User: The target is a bacterial archease.

Target sequence: MKFELVEHTADIGLIAYGKTVEELFENASEGLFSILTDITKVRPLDEYKLAVSGEDLEDLFIRWLNELIYFWEVKRVLASRFSVNIDNNSLEGLIYGESFDHNRHTIEHGVKAVTYYDFRIEYDKLNEIWKAKVIIDV

Starting binder: GEKYLIKVKKPRDGKYLFKVYDPEGILILIRYLNTDILEEALKKVKEWAKEEGIEYDYVVLPR

This is the structural model for those sequences.
Amino acid sequence: MKFELVEHTADIGLIAYGKTVEELFENASEGLFSILTDITKVRPLDEYKLAVSGEDLEDLFIRWLNELIYFWEVKRVLASRFSVNIDNNSLEGLIYGESFDHNRHTIEHGVKAVTYYDFRIEYDKLNEIWKAKVIIDV
Amino acid sequence: GEKYLIKVKKPRDGKYLFKVYDPEGILILIRYLNTDILEEALKKVKEWAKEEGIEYDYVVLPR
């Protein structure tokens, strides 16, 4: 046998909770950046505006998280605080953070994408709690 | 009768998922099924509903 290809995957599961849909999105955003870096080292010094739209709740959720990944990849800005406003499947987000600094920040995982694999959103009516599970491709 | 409504959908960039609305019309679950095959998706929905002990109607949403 000359060689063997093996599957090597370091996917990370993210579970987020929120009392509202906006809070769910905010907490999932914080979770995403906590996979990327030690978020306690990210100062919320600068404000950035982002916007996305989707067909429905699940489309919006996936698009928003992928927009955050794209923003990091293009701008090299790390975020630690998030404010989300959703109206009719349009999302306006304010994210707070700072430019990546090799002396202060460490990238823990190279986050590539958020996908539908094993994705779910649940609403617990009794406790009025939203829950989302998503697999992050790292 | 208290029937749930299940909407089955295939996102543009994904495989089938389903959305569950309770008898009051409240969205309570969205779950990805990891299949491109409608018959498999409907089978998984039926199995889920049986495990949950619910009665339901379903609709397959257009792409």
């Amino acid at each position: 046998m000359k060689f063997e290809l093996v599957e090597h995957t370091a996917d990370i599961g993210l579970i987020a909770y929120g009392k509202t849909v906006e809070e769910l999105f905010e907490n999932a955003s914080e979770g995403l950046f906590s996979i990327l870096t030690d978020i306690t080292k990210v100062r919320p010094l600068d404000e950035y505006k982002l916007a996305v739209s989707g067909e429905d709740l699940e489309d919006l959720f996936i698009r928003w998280l992928n927009e955050l990944i794209y923003f990091w990849e293009v701008k090299r800005v790390l975020a630690s605080r998030f404010s989300v406003n959703i109206d009719n499947n349009s999302l306006e987000g304010l994210i707070y953070g700072e430019s990546f600094d090799h002396n202060r920040h460490t990238i823990e995982h190279g986050v590539k994408a958020v996908t539908y694999y094993d994705f779910r959103i649940e609403y617990d009516k009794l406790n009025e709690i939203w829950k989302a599970k998503v697999i992050i491709d790292v | 009768g208290e029937k749930y409504l299940i909407k089955v959908k295939k996102p543009r960039d994904g495989k089938y998922l389903f959305k569950v609305y309770d008898p009051e019309g409240i969205l309570i679950l969205i779950r990805y099924l990891n299949t491109d095959i409608l018959e498999e998706a409907l089978k998984k929905v039926k199995e889920w509903a049986k495990e949950e002990g619910i009665e339901y109607d379903y609709v397959v949403l257009p792409r």

All structures and binding outcomes here are computed predictions, not assay results. What does the binder mutation R31E do?

Advisor: It is predicted to be strongly beneficial. On the binder's third strand, R31 puts a positive charge beside target R120. Glutamate turns that likely repulsion into a salt bridge, while binder L29 and I30 gain contacts with target R120 and L57, respectively. R31E enters the baseline.

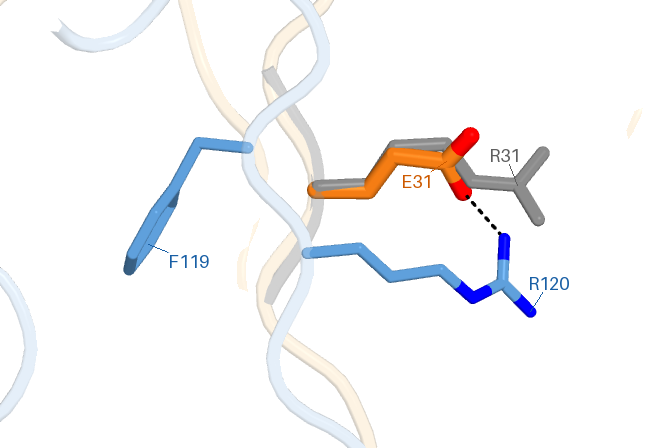
R31E near target F119 and R120, with the old side chain gray, the new one orange and target residues blue. Here and below, any dashes link polar atoms that lie close in one sampled model; the description keeps to bonds found in a majority of the models.

User: What about P11A+K43R on that baseline?

Advisor: The pair is predicted to be beneficial, and both mutations are carried forward. In the first strand, alanine rests against target Y116, as proline does. Binder position 43, in the helix, has no lasting target contact either way. Binder R12 now leans on target R63, and binder D13 meets Y116 as L17 leaves it. Removing proline may let the adjoining loop settle differently, but neither mutation can be credited alone.

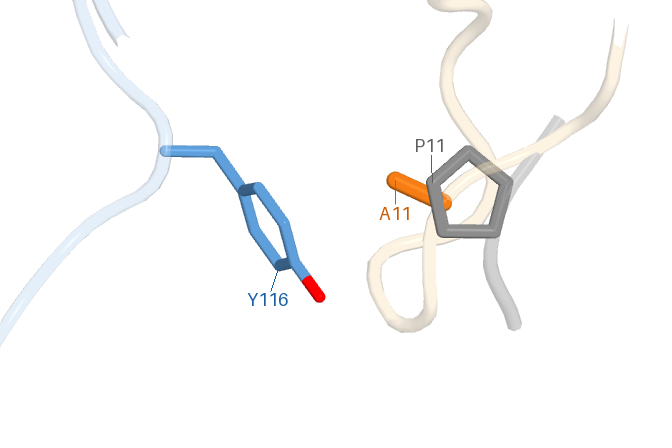
P11A beside target Y116.

User: How does A11L+L29F fare?

Advisor: This step is predicted to be deleterious, so the baseline stands. Leucine keeps the contact with target Y116, and phenylalanine, on the third strand, reaches target E122 as well as R120. However, the new contacts of binder R12 and D13 disappear, as does a salt bridge to target E55. The extra bulk may shift the fit.

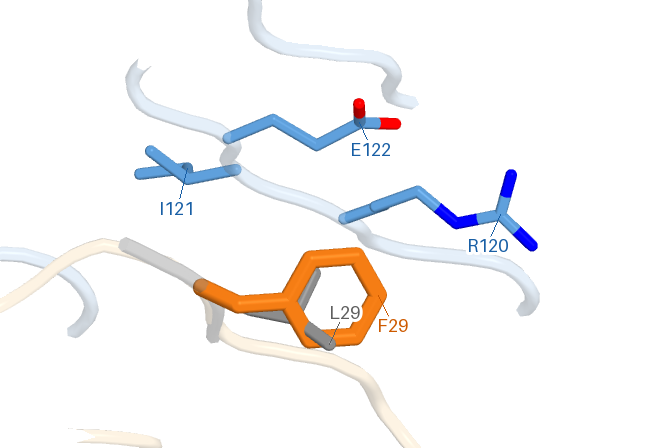
L29F with target R120, I121 and E122.

User: And L17V?

Advisor: It is predicted to be deleterious and is dropped. Binder L17, on the second strand, lies against target E58. The shorter valine hardly reaches it, which may outweigh a contact gained between binder N34 and target Y117.

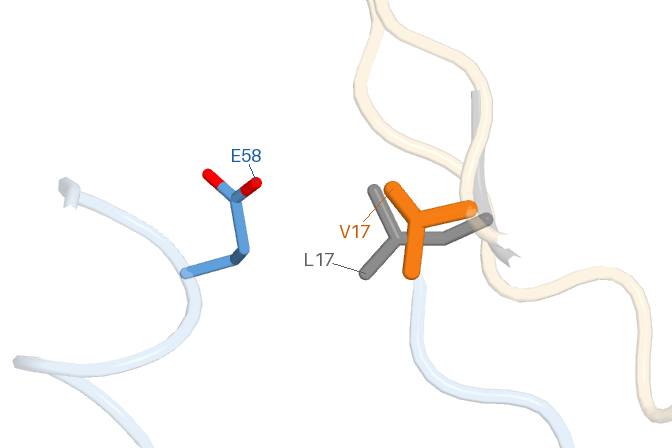
L17V next to target E58.

User: What happens with R63Y, at the binder's C-terminus?

Advisor: The change is predicted to be neutral, and the baseline keeps arginine. Binder R63 forms a salt bridge with target E55, whereas tyrosine finds no stable partner. That terminal bridge appears to contribute little.

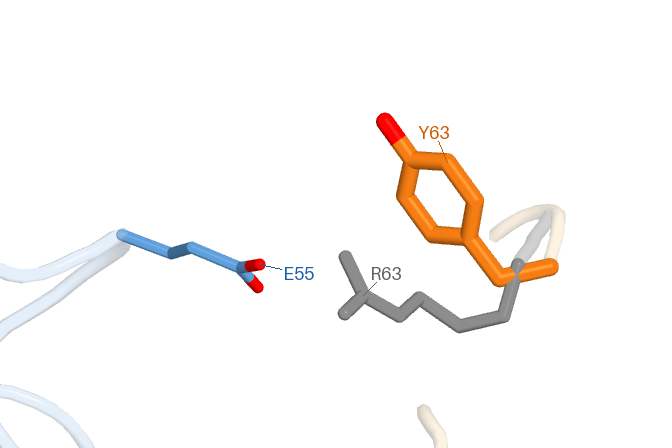
Binder R63Y and target E55.

User: What does K9F+D13N do?

Advisor: Together they are predicted to be strongly deleterious, and neither is kept. Binder K9, on the first strand, forms salt bridges with target D56 and E58, which phenylalanine only grazes. Binder K19 picks up a bridge to D56 but stops resting against E58. In the loop, asparagine preserves the contact with target Y116. The lost lysine charge is the likelier cause, though this step does not isolate it.

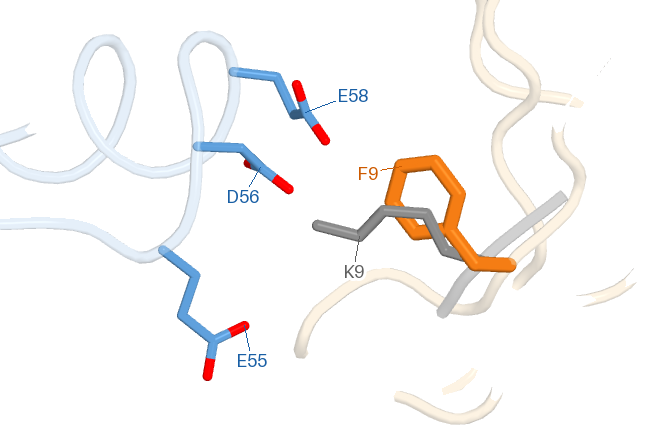
K9F among target E55, D56 and E58.

User: How about D22Q?

Advisor: That is predicted to be deleterious, so aspartate stays. From a binder loop, D22 pairs with the positive charge of target K125. Neutral glutamine makes only glancing contact, suggesting that polarity cannot replace the charge.

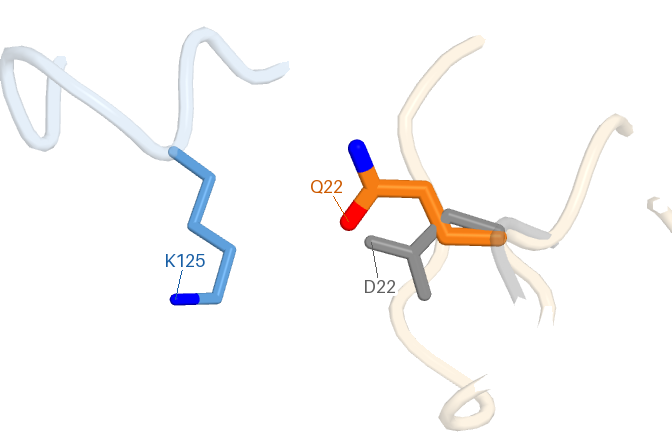
D22Q beside target K125.

User: What is the effect of E31L?

Advisor: Leucine here is predicted to be deleterious and is set aside. It lies against target R120 but cannot form glutamate's salt bridge, and binder L29 loses its own contact with that arginine. Nonpolar packing seems a poor substitute for the charge pair.

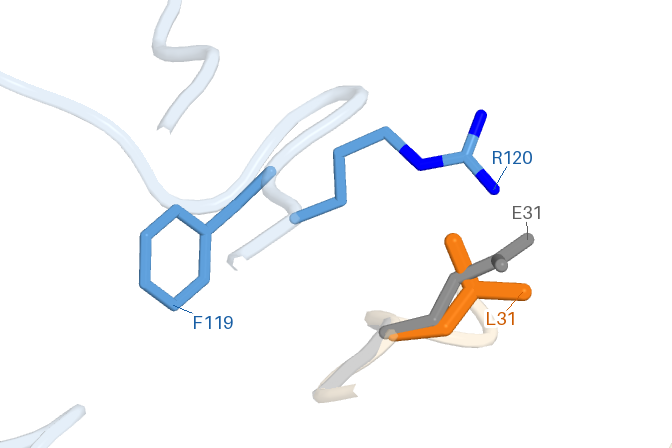
E31L with target F119 and R120.

User: And R12E+L29M?

Advisor: This combination is predicted to be strongly deleterious, leaving the baseline unchanged. Binder R12, in a loop, bridges to target D59 while sitting near the like charge of target R63. Glutamate reverses this, pairing with target R63 but facing the acidic D59. Methionine merely brushes target R120, I121 and E122, where leucine sits against R120. The contact of binder D13 with target Y116 and the terminal bridge to target E55 also go, so the cost could come from either mutation or both.

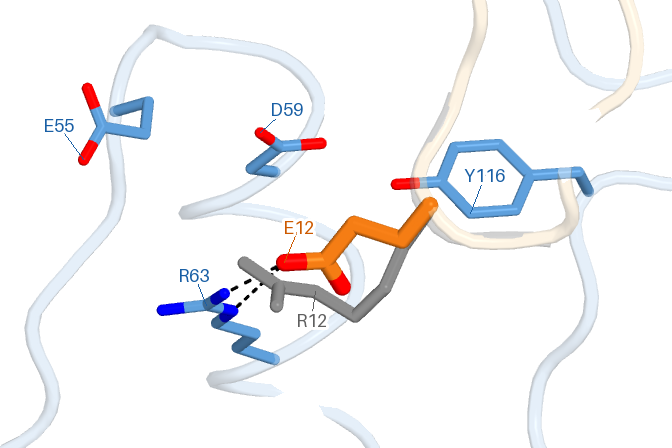
R12E amid target E55, D59, R63 and Y116.

User: What comes of D13E+I26A?

Advisor: The step is predicted to be strongly deleterious and is not adopted. Glutamate still touches target Y116. Binder I26, in the loop before the third strand, nestles against target Y123 and K125, and alanine loses both contacts. The bridge to target E55 vanishes too. Losing isoleucine's hydrophobic bulk is a plausible cause, although D13E may contribute.

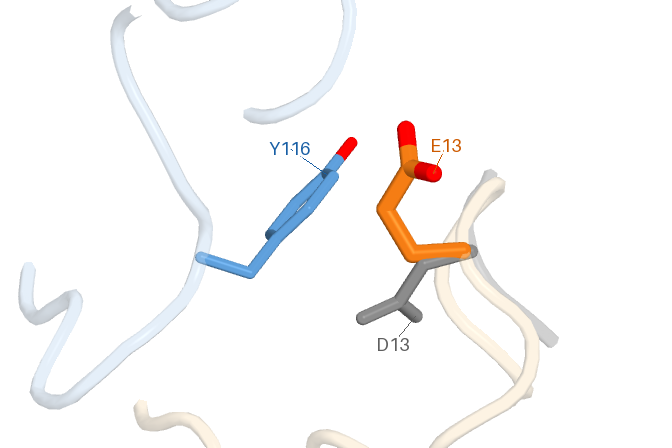
D13E next to target Y116.

User: How does D22S+R63K compare with the baseline?

Advisor: It is predicted to be deleterious, so both are discarded. Serine gives up the salt bridge to target K125, and lysine, despite its charge, does not maintain the one to target E55. Given the results for D22Q and R63Y, the serine probably matters more.

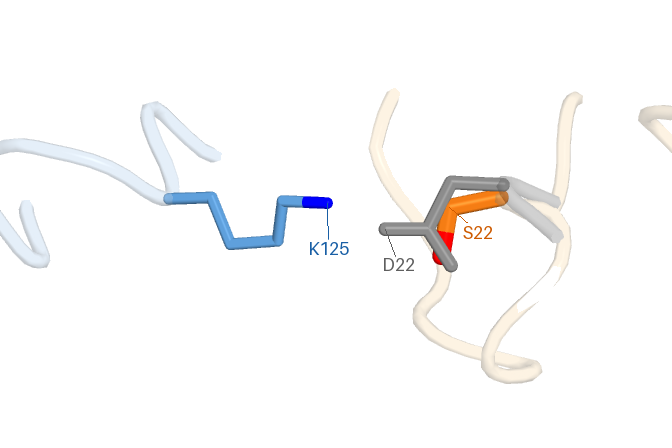
D22S near target K125.

User: What about E31Y+T35V?

Advisor: These mutations are predicted to be deleterious and are left out. Tyrosine skims target F119 and R120 without a salt bridge, and binder L29 again parts from R120. Binder loop position 35 has no persistent target contact with either side chain. The resemblance to E31L points to the missing charge, without ruling out T35V.

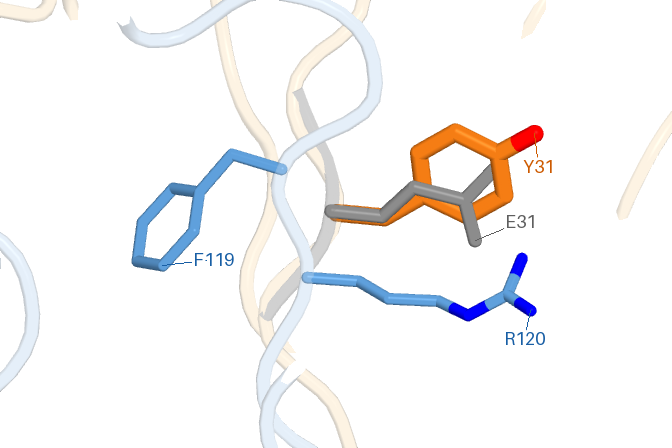
E31Y with target F119 and R120.

User: What does K9E do?

Advisor: The reversal is predicted to be strongly deleterious, and lysine remains. Its salt bridges to target D56 and E58 give way to a negative charge beside both acids. Binder K19 again bridges to D56 and loses its packing against E58. This single mutation supports the inference that the patch favors a positive partner.

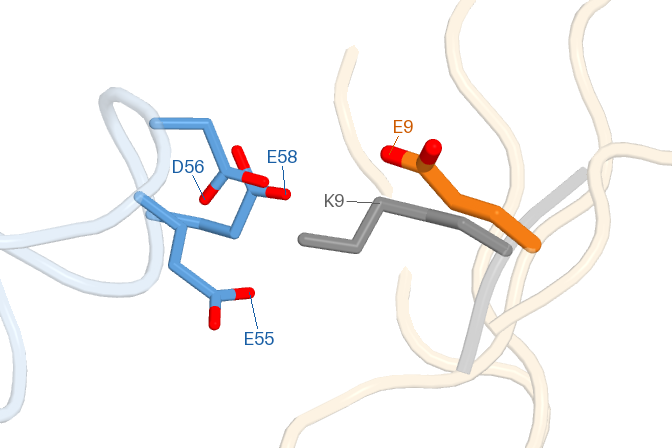
K9E among target E55, D56 and E58.

User: And L29F by itself?

Advisor: Alone, it is predicted to be deleterious, so leucine is retained. The ring settles on target E122 instead of R120. Binder E31 gains packing against R120, but binder Y32 loses its packing on target F119. The ring may disturb how the third strand sits.

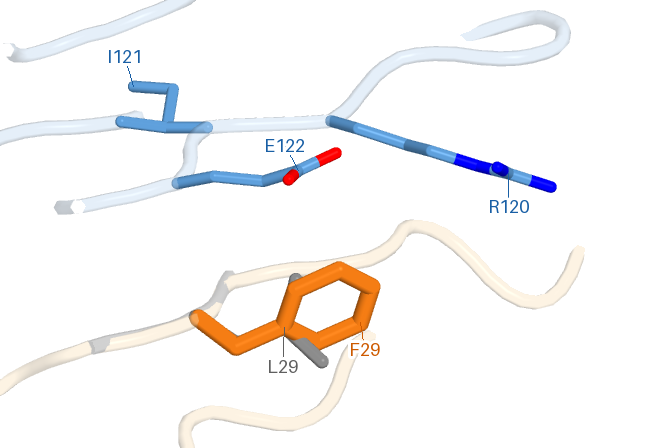
L29F beside target R120, I121 and E122.

User: How does the binder respond to R63M?

Advisor: This mutation is predicted to be neutral and is not taken up. Like tyrosine, methionine loses the bridge to target E55 and holds no contact in its place, again suggesting that the bridge is dispensable.

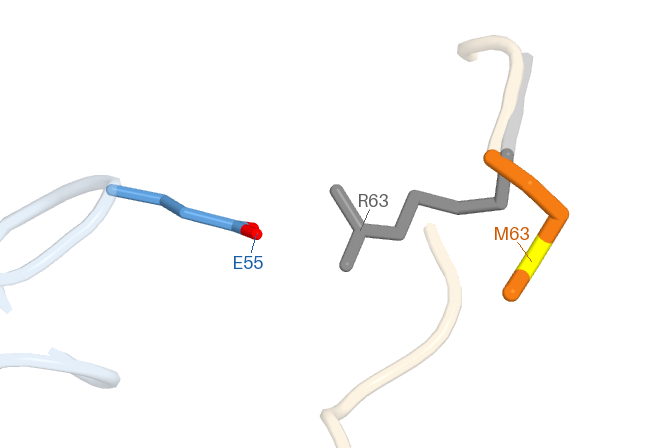
Binder R63M and target E55.

User: What happens with R12F+K19E?

Advisor: The pair is predicted to be strongly deleterious, and the baseline holds. Phenylalanine loses the bridge to target D59 and scarcely meets target R63 and Y116, while binder D13 comes away from Y116. On the second strand, K19E trades packing and a salt bridge with target E58 for a like charge near D56 and E58. Both mutations remove positive charge from an acidic surface, which probably explains the result, though their shares cannot be separated.

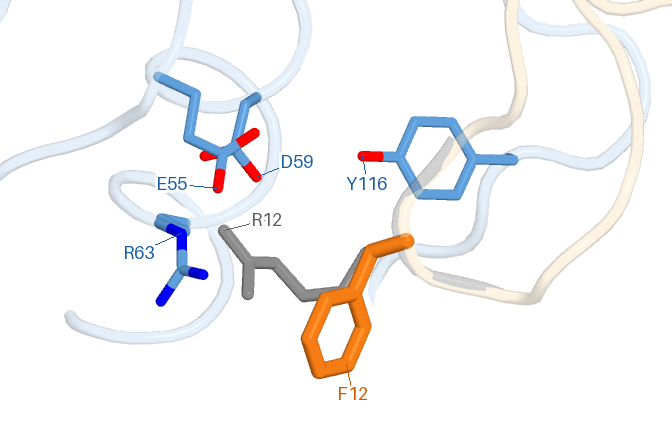
R12F amid target E55, D59, R63 and Y116.

User: Which design is best overall, and what does this target want?

Advisor: The best carries R31E+P11A+K43R. It is predicted to bind far better than the starting design, with a confidently modelled interface.

Final binder: GEKYLIKVKKARDGKYLFKVYDPEGILILIEYLNTDILEEALRKVKEWAKEEGIEYDYVVLPR

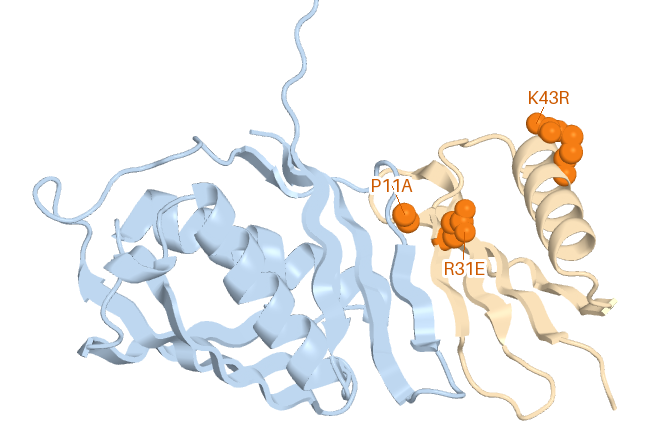
The final complex, with the target pale blue, the binder pale orange and side chains that differ from the start as orange spheres.

The predictions favor a binder whose third strand pairs with the target, through backbone hydrogen bonds from binder I28, I30 and Y32 to target Y123, I121 and F119, respectively. Those binder residues are never varied, so their role rests on the modelled structure alone. Around them, the favored packing comes from binder L17 and L29, and probably from a bulky hydrophobic residue at 26. Binder A11, D13 and Y32 cover target Y116.

Charge matching is the clearest preference. The predictions favor acids at binder 31 and 22, opposite target R120 and K125, and lysine at binder 9, opposite target D56 and E58. Paired mutations also suggest keeping binder K19 and R12 positive, facing target E58 and D59. Binder position 63 tolerates tyrosine or methionine.

The changes predicted to be worth avoiding are like charges opposite target R120 or its acidic patch, neutral replacements at binder 22 or 31, shortening L17 and probably I26, and phenylalanine at binder 29.